Side-chain swaps in a nanobody against UPF0235 protein DMD54_11460

The target is the bacterial UPF0235 protein DMD54_11460: MSHPLGPPHGPGGLTARLVLHVVPRAATTAVAGRHGDAIKIRIAAPPVDGAANDELVRFLAQRLGIPRSAIRITAGESARRKTVSIGGIATAAAIRLLEGV

The starting nanobody, numbered sequentially along its chain, is: QVQLVESGGGVVQPGRSLRLSCAASGFTSRINFVGWYRQAPGKQRELVASILVRYDVSNYADSVKGRFTISRDNSKNTMYLQMNSLKPEDTAVYYCATFMRIRGGEYDYWGQGTQVTVSS

A model of the two together, with the target as the first chain:
Amino acid sequence: MSHPLGPPHGPGGLTARLVLHVVPRAATTAVAGRHGDAIKIRIAAPPVDGAANDELVRFLAQRLGIPRSAIRITAGESARRKTVSIGGIATAAAIRLLEGV
Amino acid sequence: QVQLVESGGGVVQPGRSLRLSCAASGFTSRINFVGWYRQAPGKQRELVASILVRYDVSNYADSVKGRFTISRDNSKNTMYLQMNSLKPEDTAVYYCATFMRIRGGEYDYWGQGTQVTVSS
Repeated sequence: MSHPLGPPHGPGGLTARLVLHVVPRAATTAVAGRHGDAIKIRIAAPPVDGAANDELVRFLAQRLGIPRSAIRITAGESARRKTVSIGGIATAAAIRLLEGV
Repeated sequence: QVQLVESGGGVVQPGRSLRLSCAASGFTSRINFVGWYRQAPGKQRELVASILVRYDVSNYADSVKGRFTISRDNSKNTMYLQMNSLKPEDTAVYYCATFMRIRGGEYDYWGQGTQVTVSS
């Protein structure tokens, strides 16, 4: 048993889907408003060897109080525009917590 | 470590209600997340309701929203799932689970499960 929050893509599961715009090489990792329909996140990591993706997942897990294993990048792994699946939280709640704090 | 014990499952007719309980004991002060999962025969385990403890925010899967309510009583270290308007599709073993992050380590704890059967 590897995931306490269940699969991020299972039918009927409690999973948020977020569209993000990631800006690497920042001084600190933080939510930085919107970029079109995406939440803009500055990442304190270079855009190489998955470092920016690892930092993104770490940030989301810490901010939302959810295990890192419940978070998957489902599209745009090598792109600035990414889609992320987050188990354990509804989409609206995830957006509110990311943008409101 | 944390020990979790579920109770309150049973067999009921469609449209009826059940209340599941999950009693927690042990090192409970560090729990970050609590959830109710279910697993129907031949299906993968799915999360249906959760509480993000830091924010005291509850979340629900679309399939149960408006019918199920997750809650907890901190004075009794007990989590509840109130299940109203039950449907045959809700038939499953229901598990409570917790998650905590301690010194960078991530730990989860599960109860043994309680059977809920909704049939006419």

Nothing here is measured experimentally; both the structures and the effects on binding are computational predictions.

1. In terms of binding the target, F99R is predicted to make the binder far inferior to the reference, meaning the best design so far, here the starting nanobody. In CDR3, F99 rests against target I66 and P67, whereas the arginine mutant cannot be placed reliably on the target. A flexible, charged side chain is probably a poor substitute for a flat ring on this nonpolar patch. F99 stays.

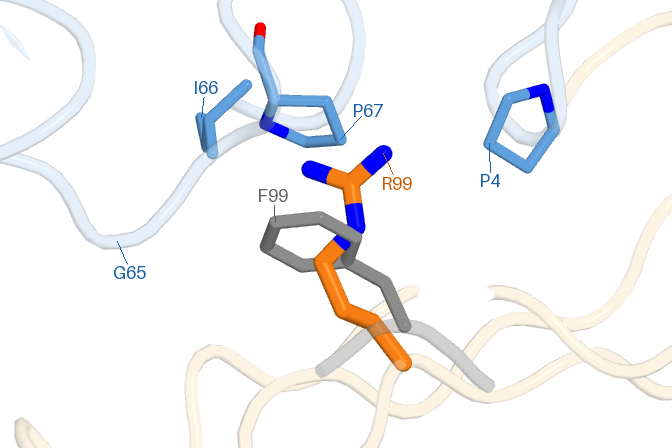
F99R is overlaid on the reference pose, with the old side chain gray, the new one orange and target P4, G65, I66 and P67 blue. Throughout, dashed lines are the polar contacts of just the one model drawn; the text counts only contacts that most of the models share.

2. Within the binder, the L52I swap increases predicted affinity for the target. L52, in CDR2, touches target I89; isoleucine keeps that contact and adds G65 and I66. Other contacts shift too: binder F33, for example, trades target L5 for P67. Isoleucine is the same size as leucine but branches closer to the backbone, a shape that may fit better between these target loops. This mutant becomes the reference.

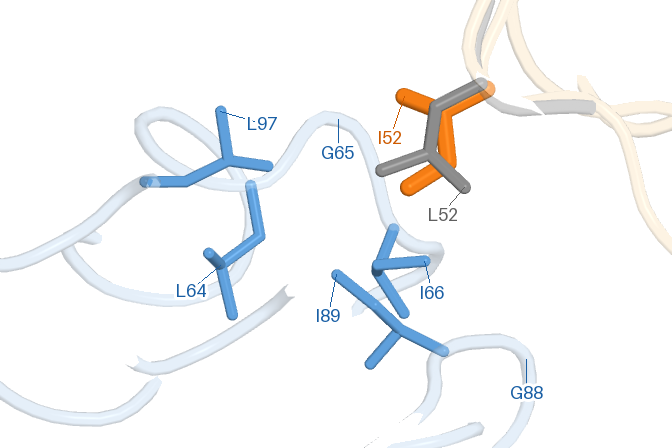
L52I is shown with target L64, G65, I66, G88, I89 and L97.

3. In silico, N59W should lower affinity for the target sharply. N59 in CDR2 both lies against target L14 and I89 and hydrogen-bonds to the backbone of A90. With tryptophan, no dependable binding arrangement emerges. The large ring probably cannot fit where the small amide sits or reproduce its bond, so N59 is retained.

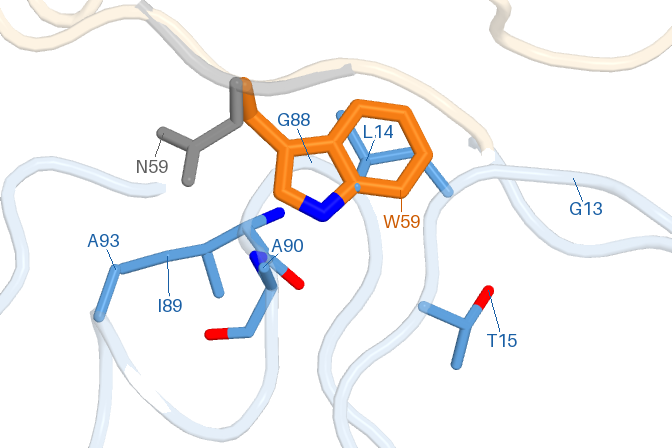
N59W is superimposed on the reference pose near target L14, I89 and A90.

4. With F33L, affinity for the target is expected to decrease greatly. In the reference, this CDR1 ring contacts target I66, P67 and G88, spanning separate loops, but the leucine mutant's position on the target is uncertain. Leucine is also hydrophobic, which suggests that the ring's shape and reach matter as well. The swap is dropped.

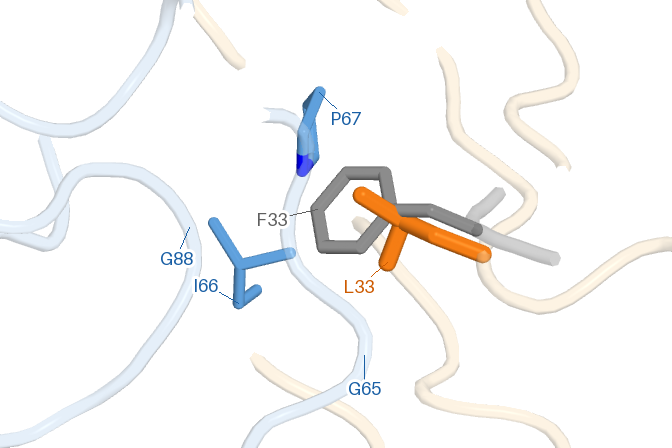
F33L is shown with target G65, I66, P67 and G88.

5. In silico, the D108M mutant's affinity improves over the reference. Aspartate at this CDR3 position touches target H3, while methionine lies against target L5, a plausible partner for a flexible, nonpolar chain. Binder F99 also picks up target G65 and I66, and binder R101 gains a hydrogen bond to the I66 backbone, although some contacts elsewhere lapse. Part of the benefit may therefore come from a better seated CDR3. D108M joins L52I in the reference.

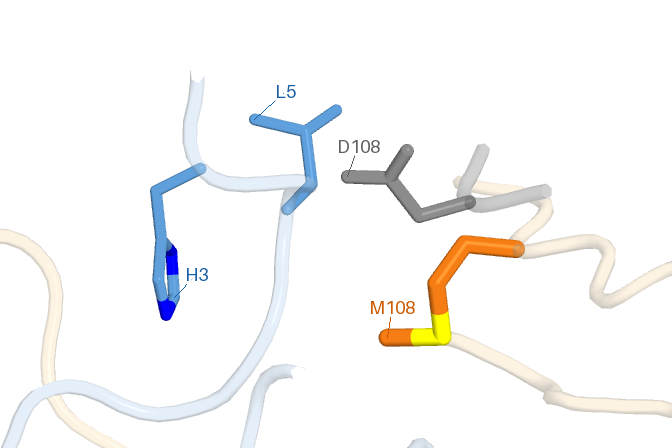
D108M appears beside target H3 and L5.

6. The thing to know about R101I is that it weakens the modelled interaction with the target. R101 in CDR3 hydrogen-bonds to the backbone of target I66, but isoleucine has no side-chain donor and finds no lasting contact. New packing elsewhere, including binder Y37 and L47 against target P8, apparently fails to compensate. R101 stays.

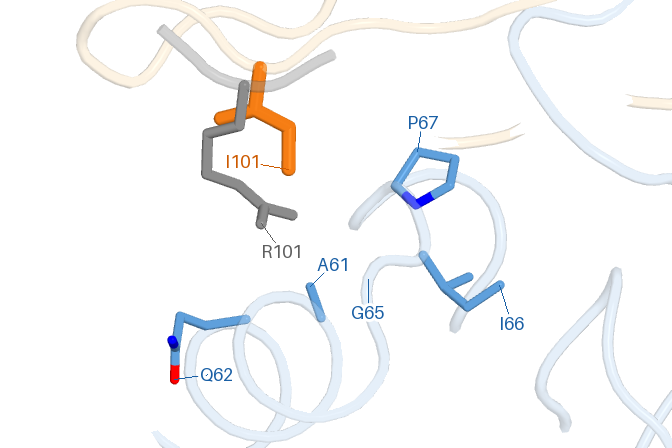
R101I is shown with target A61, Q62, G65, I66 and P67.

7. For binding the target, F33Y is predicted to leave the binder far inferior to the reference. F33 sits against target I66 and G88, whereas tyrosine only grazes these residues and G65. The sole chemical difference is a hydroxyl, which may be too bulky or too polar for the site. Together with F33L, this points to a close fit around phenylalanine, which is kept.

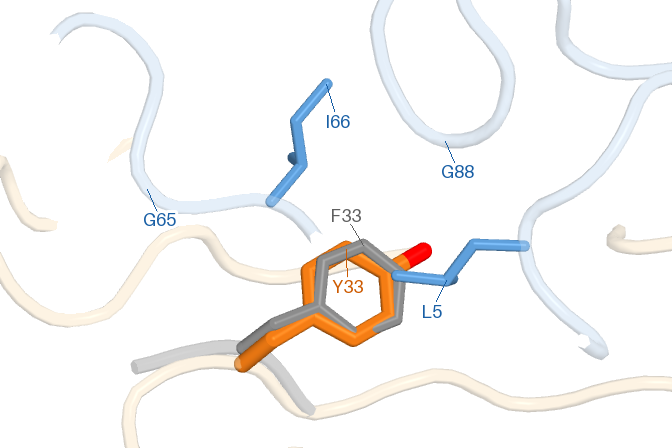
F33Y appears among target L5, G65, I66 and G88.

8. The Y55L swap in the binder's CDR2 greatly decreases its computed affinity. Tyrosine leans on target L97 and hydrogen-bonds to the backbone of target R63. Leucine preserves the L97 contact but loses the bond. Hydrophobic contact alone thus seems insufficient here, although this swap cannot separate the value of the hydroxyl from that of the ring. Y55 remains.

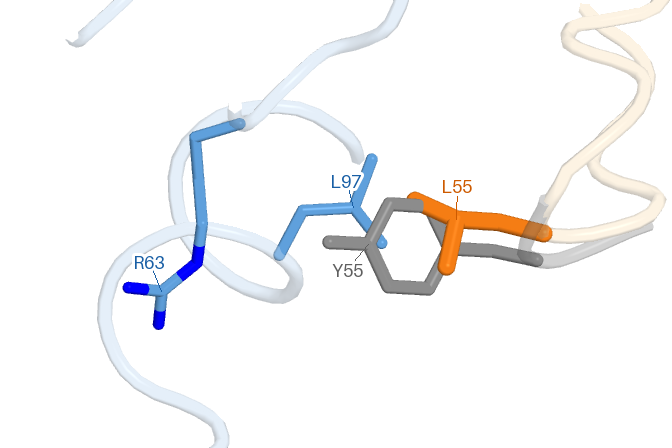
Y55L is shown with target R63 and L97.

9. In silico, E106W should lower affinity by a wide margin. E106 in CDR3 nestles against target P67 and R68, hydrogen-bonds to the R68 backbone and forms a salt bridge with its side chain. The tryptophan mutant yields no trustworthy model of the complex. Losing the negative charge and adding bulk could both contribute, and the reference is unchanged.

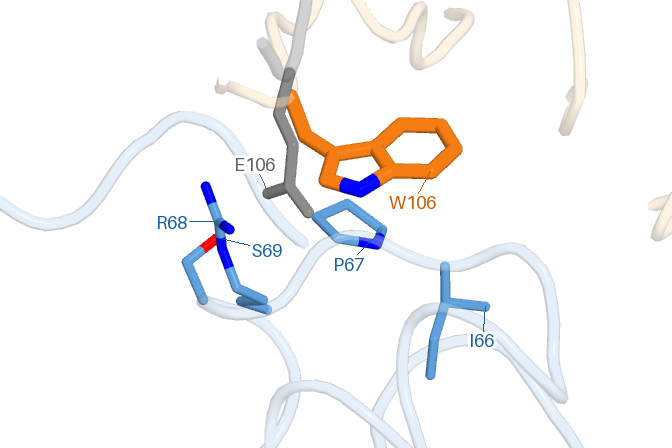
E106W is overlaid on the reference pose beside target I66, P67, R68 and S69.

10. In the event of R101E, predicted affinity for the target decreases. Glutamate forms a salt bridge with target R68 but gives up arginine's hydrogen bond to the target I66 backbone, and binder F99 loses its contacts with target G65 and I66. An attractive new charge pair, it seems, can be worth less than the interactions it displaces. The swap is not carried forward.

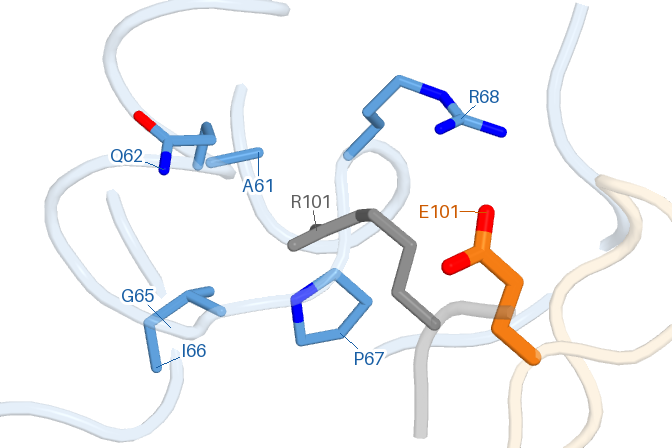
R101E is shown with target residues including Q62, I66 and R68.

11. Tried again, now with M108 present, the N59W mutant's computed affinity declines steeply relative to the reference. Asparagine still touches target L14 and I89 and bonds to the A90 backbone, and tryptophan again leaves the binding arrangement unresolved. The repeat suggests a local problem that the change in CDR3 does not relieve. N59 stays.

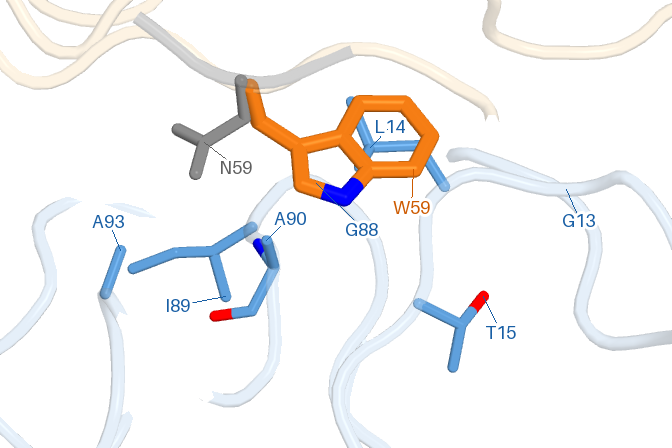
N59W is laid onto the M108 reference's pose near target L14, I89 and A90.

12. The thing to know about V57L is that it leaves the predicted binding strength about the same. V57 in CDR2 only brushes target A93 and L97, and the longer leucine is similarly loose against these and I89. Backbone hydrogen bonds appear between the binder's framework and target G13 and L14, but bring no evident net benefit. The position may simply have room for either side chain. The reference keeps valine.

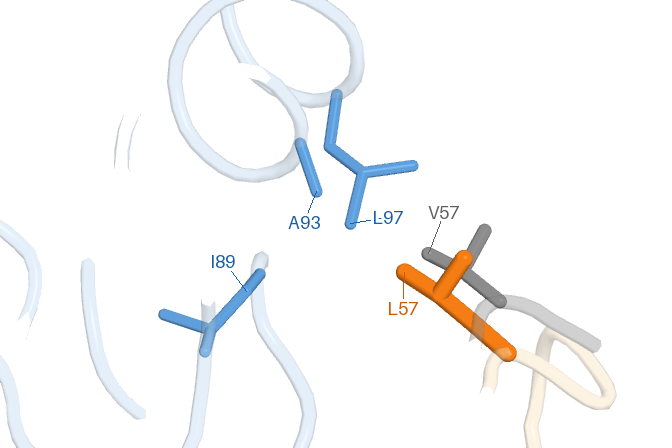
V57L appears beside target I89, A93 and L97.

13. In terms of binding, S50R is expected to make the nanobody much worse than the reference. S50 in CDR2 hydrogen-bonds to the backbone of target G88, while the arginine mutant has no convincing placement. Glycine lets a partner approach its backbone closely, so a space that suits serine probably cannot hold a long, charged side chain. S50 is retained.

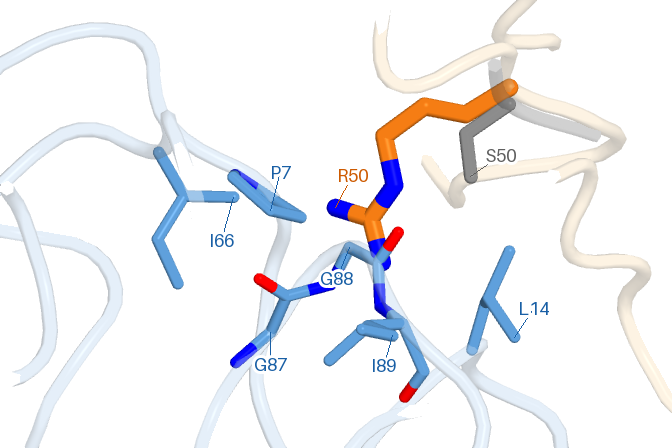
S50R is superimposed on the reference pose near target L14, I66, G88 and I89.

14. Within the binder's CDR1, the N32Q swap increases modelled affinity for the target. Asparagine scarcely reaches target G65, whereas glutamine settles against it, and binder V57 also comes to rest on target L97. Glutamine carries the same amide on a chain one carbon longer, so the extra reach plausibly closes a small gap. The reference now carries N32Q, L52I and D108M.

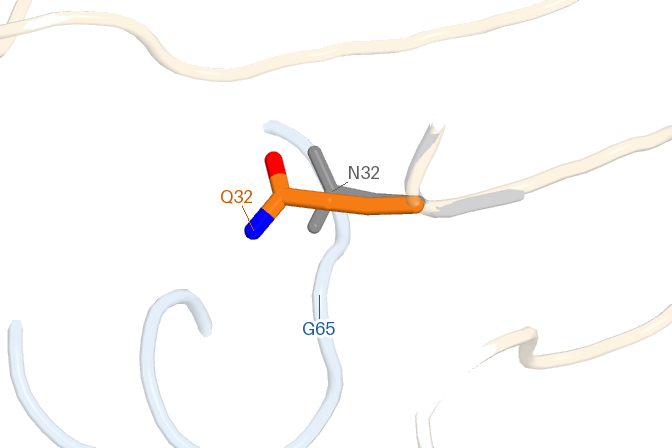
N32Q is shown beside target G65.

15. In silico, N59K should lower affinity severely. N59 now fits against target L14, I89 and A90 while keeping its bond to the A90 backbone; with lysine, the complex cannot be modelled with confidence. Lysine can donate hydrogen bonds, but it is longer and charged. Read alongside N59W, this suggests a need for a compact, neutral polar group, and asparagine stays.

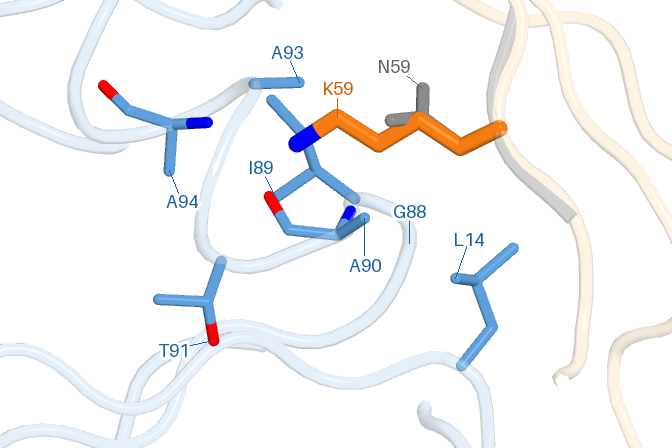
N59K is overlaid on the reference pose near target L14, I89, A90 and A93.

16. With E106Y, affinity for the target is predicted to fall a long way. The reference glutamate touches target P67 and holds target R68 by both backbone and side chain, while the tyrosine mutant has no well-defined binding position. Like tryptophan, tyrosine offers a ring and a hydrogen-bonding group but no negative charge, which supports the inference that the carboxylate matters. E106 remains.

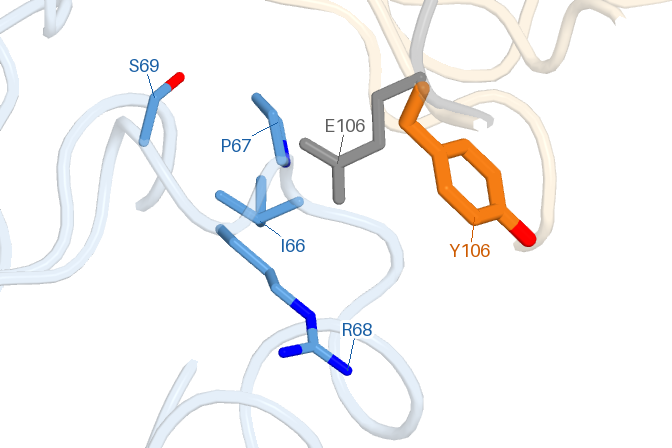
E106Y is laid onto the reference pose beside target I66, P67, R68 and S69.

17. In silico, the R101Q mutant's affinity declines relative to the reference. Arginine here touches target A61 and hydrogen-bonds to the backbones of A61 and I66, despite lying near the positive target R68. Glutamine merely skims target Q62 and R68, and binder Q32 and F99 lose contact with target G65. As with isoleucine and glutamate, removing the like charge apparently does not repay the lost backbone bonding. R101 is kept.

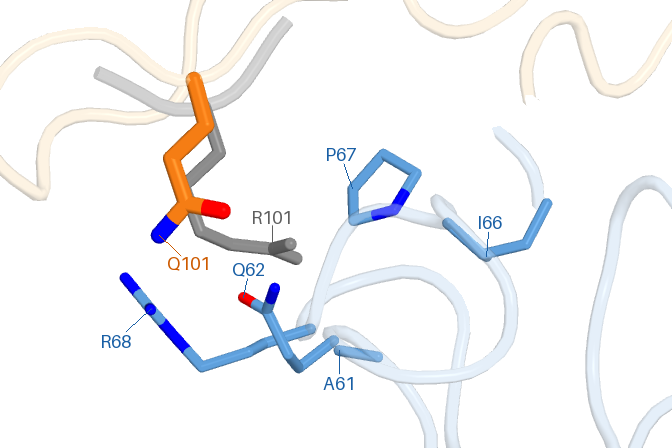
R101Q is shown with target A61, Q62, I66, P67 and R68.

18. The thing to know about M108D, which restores the starting residue, is that it weakens the predicted interaction. Both side chains contact target L5, so contact alone does not explain the difference; a nonpolar methionine probably suits leucine better than a carboxylate does. Binder Q32 and F99 also lose target G65, and binder V57 loses target L97, while hydrogen bonds to target Q62 appear. M108 stays.

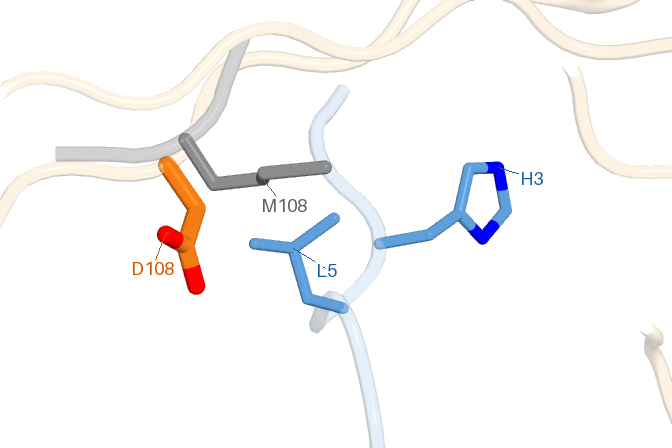
M108D appears beside target H3 and L5.

The best design overall combines N32Q, L52I and D108M and is predicted to bind far better than the start: QVQLVESGGGVVQPGRSLRLSCAASGFTSRIQFVGWYRQAPGKQRELVASIIVRYDVSNYADSVKGRFTISRDNSKNTMYLQMNSLKPEDTAVYYCATFMRIRGGEYMYWGQGTQVTVSS

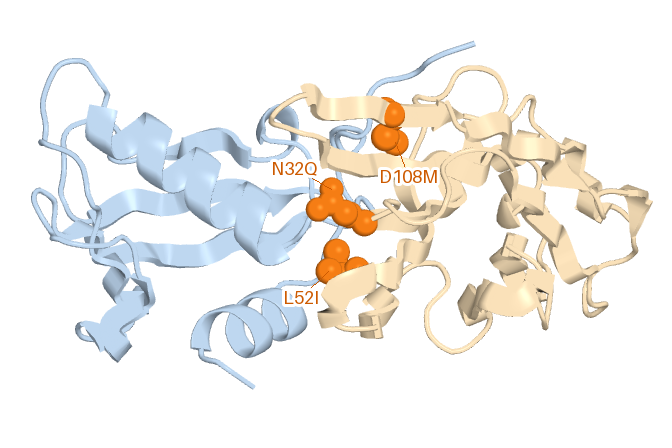
The whole final complex shows the target in pale blue and the binder in pale orange, with binder Q32, I52 and M108 as orange spheres.

The predictions favor a binder that covers the target's nonpolar loop residues while hydrogen-bonding to its exposed backbone. Binder F33 and F99 supply rings around target I66, and binder I52 offers a branched hydrophobic chain to target I89. Binder Q32 has the length to reach target G65. The nonpolar binder M108 meets target L5, as do framework Y37 and W110, whose importance is untested.

Among the binder's polar positions, the predictions favor a small S50, a compact N59, an aromatic, hydroxyl-bearing Y55 and a long R101. These bond to the target backbone at G88, A90, R63 and the A61 and I66 pair, respectively. The acidic binder E106 complements target R68.

They argue against long or bulky replacements at binder positions 50 and 59, aromatics at 106, arginine at 99, aspartate at 108, and swaps that sacrifice the backbone bonds at 55 or 101. Position 57 accepts valine or leucine, but at 33 even leucine and tyrosine are costly. The swaps they reward leave these anchors in place and adjust the shape, reach or hydrophobicity of the side chains around them.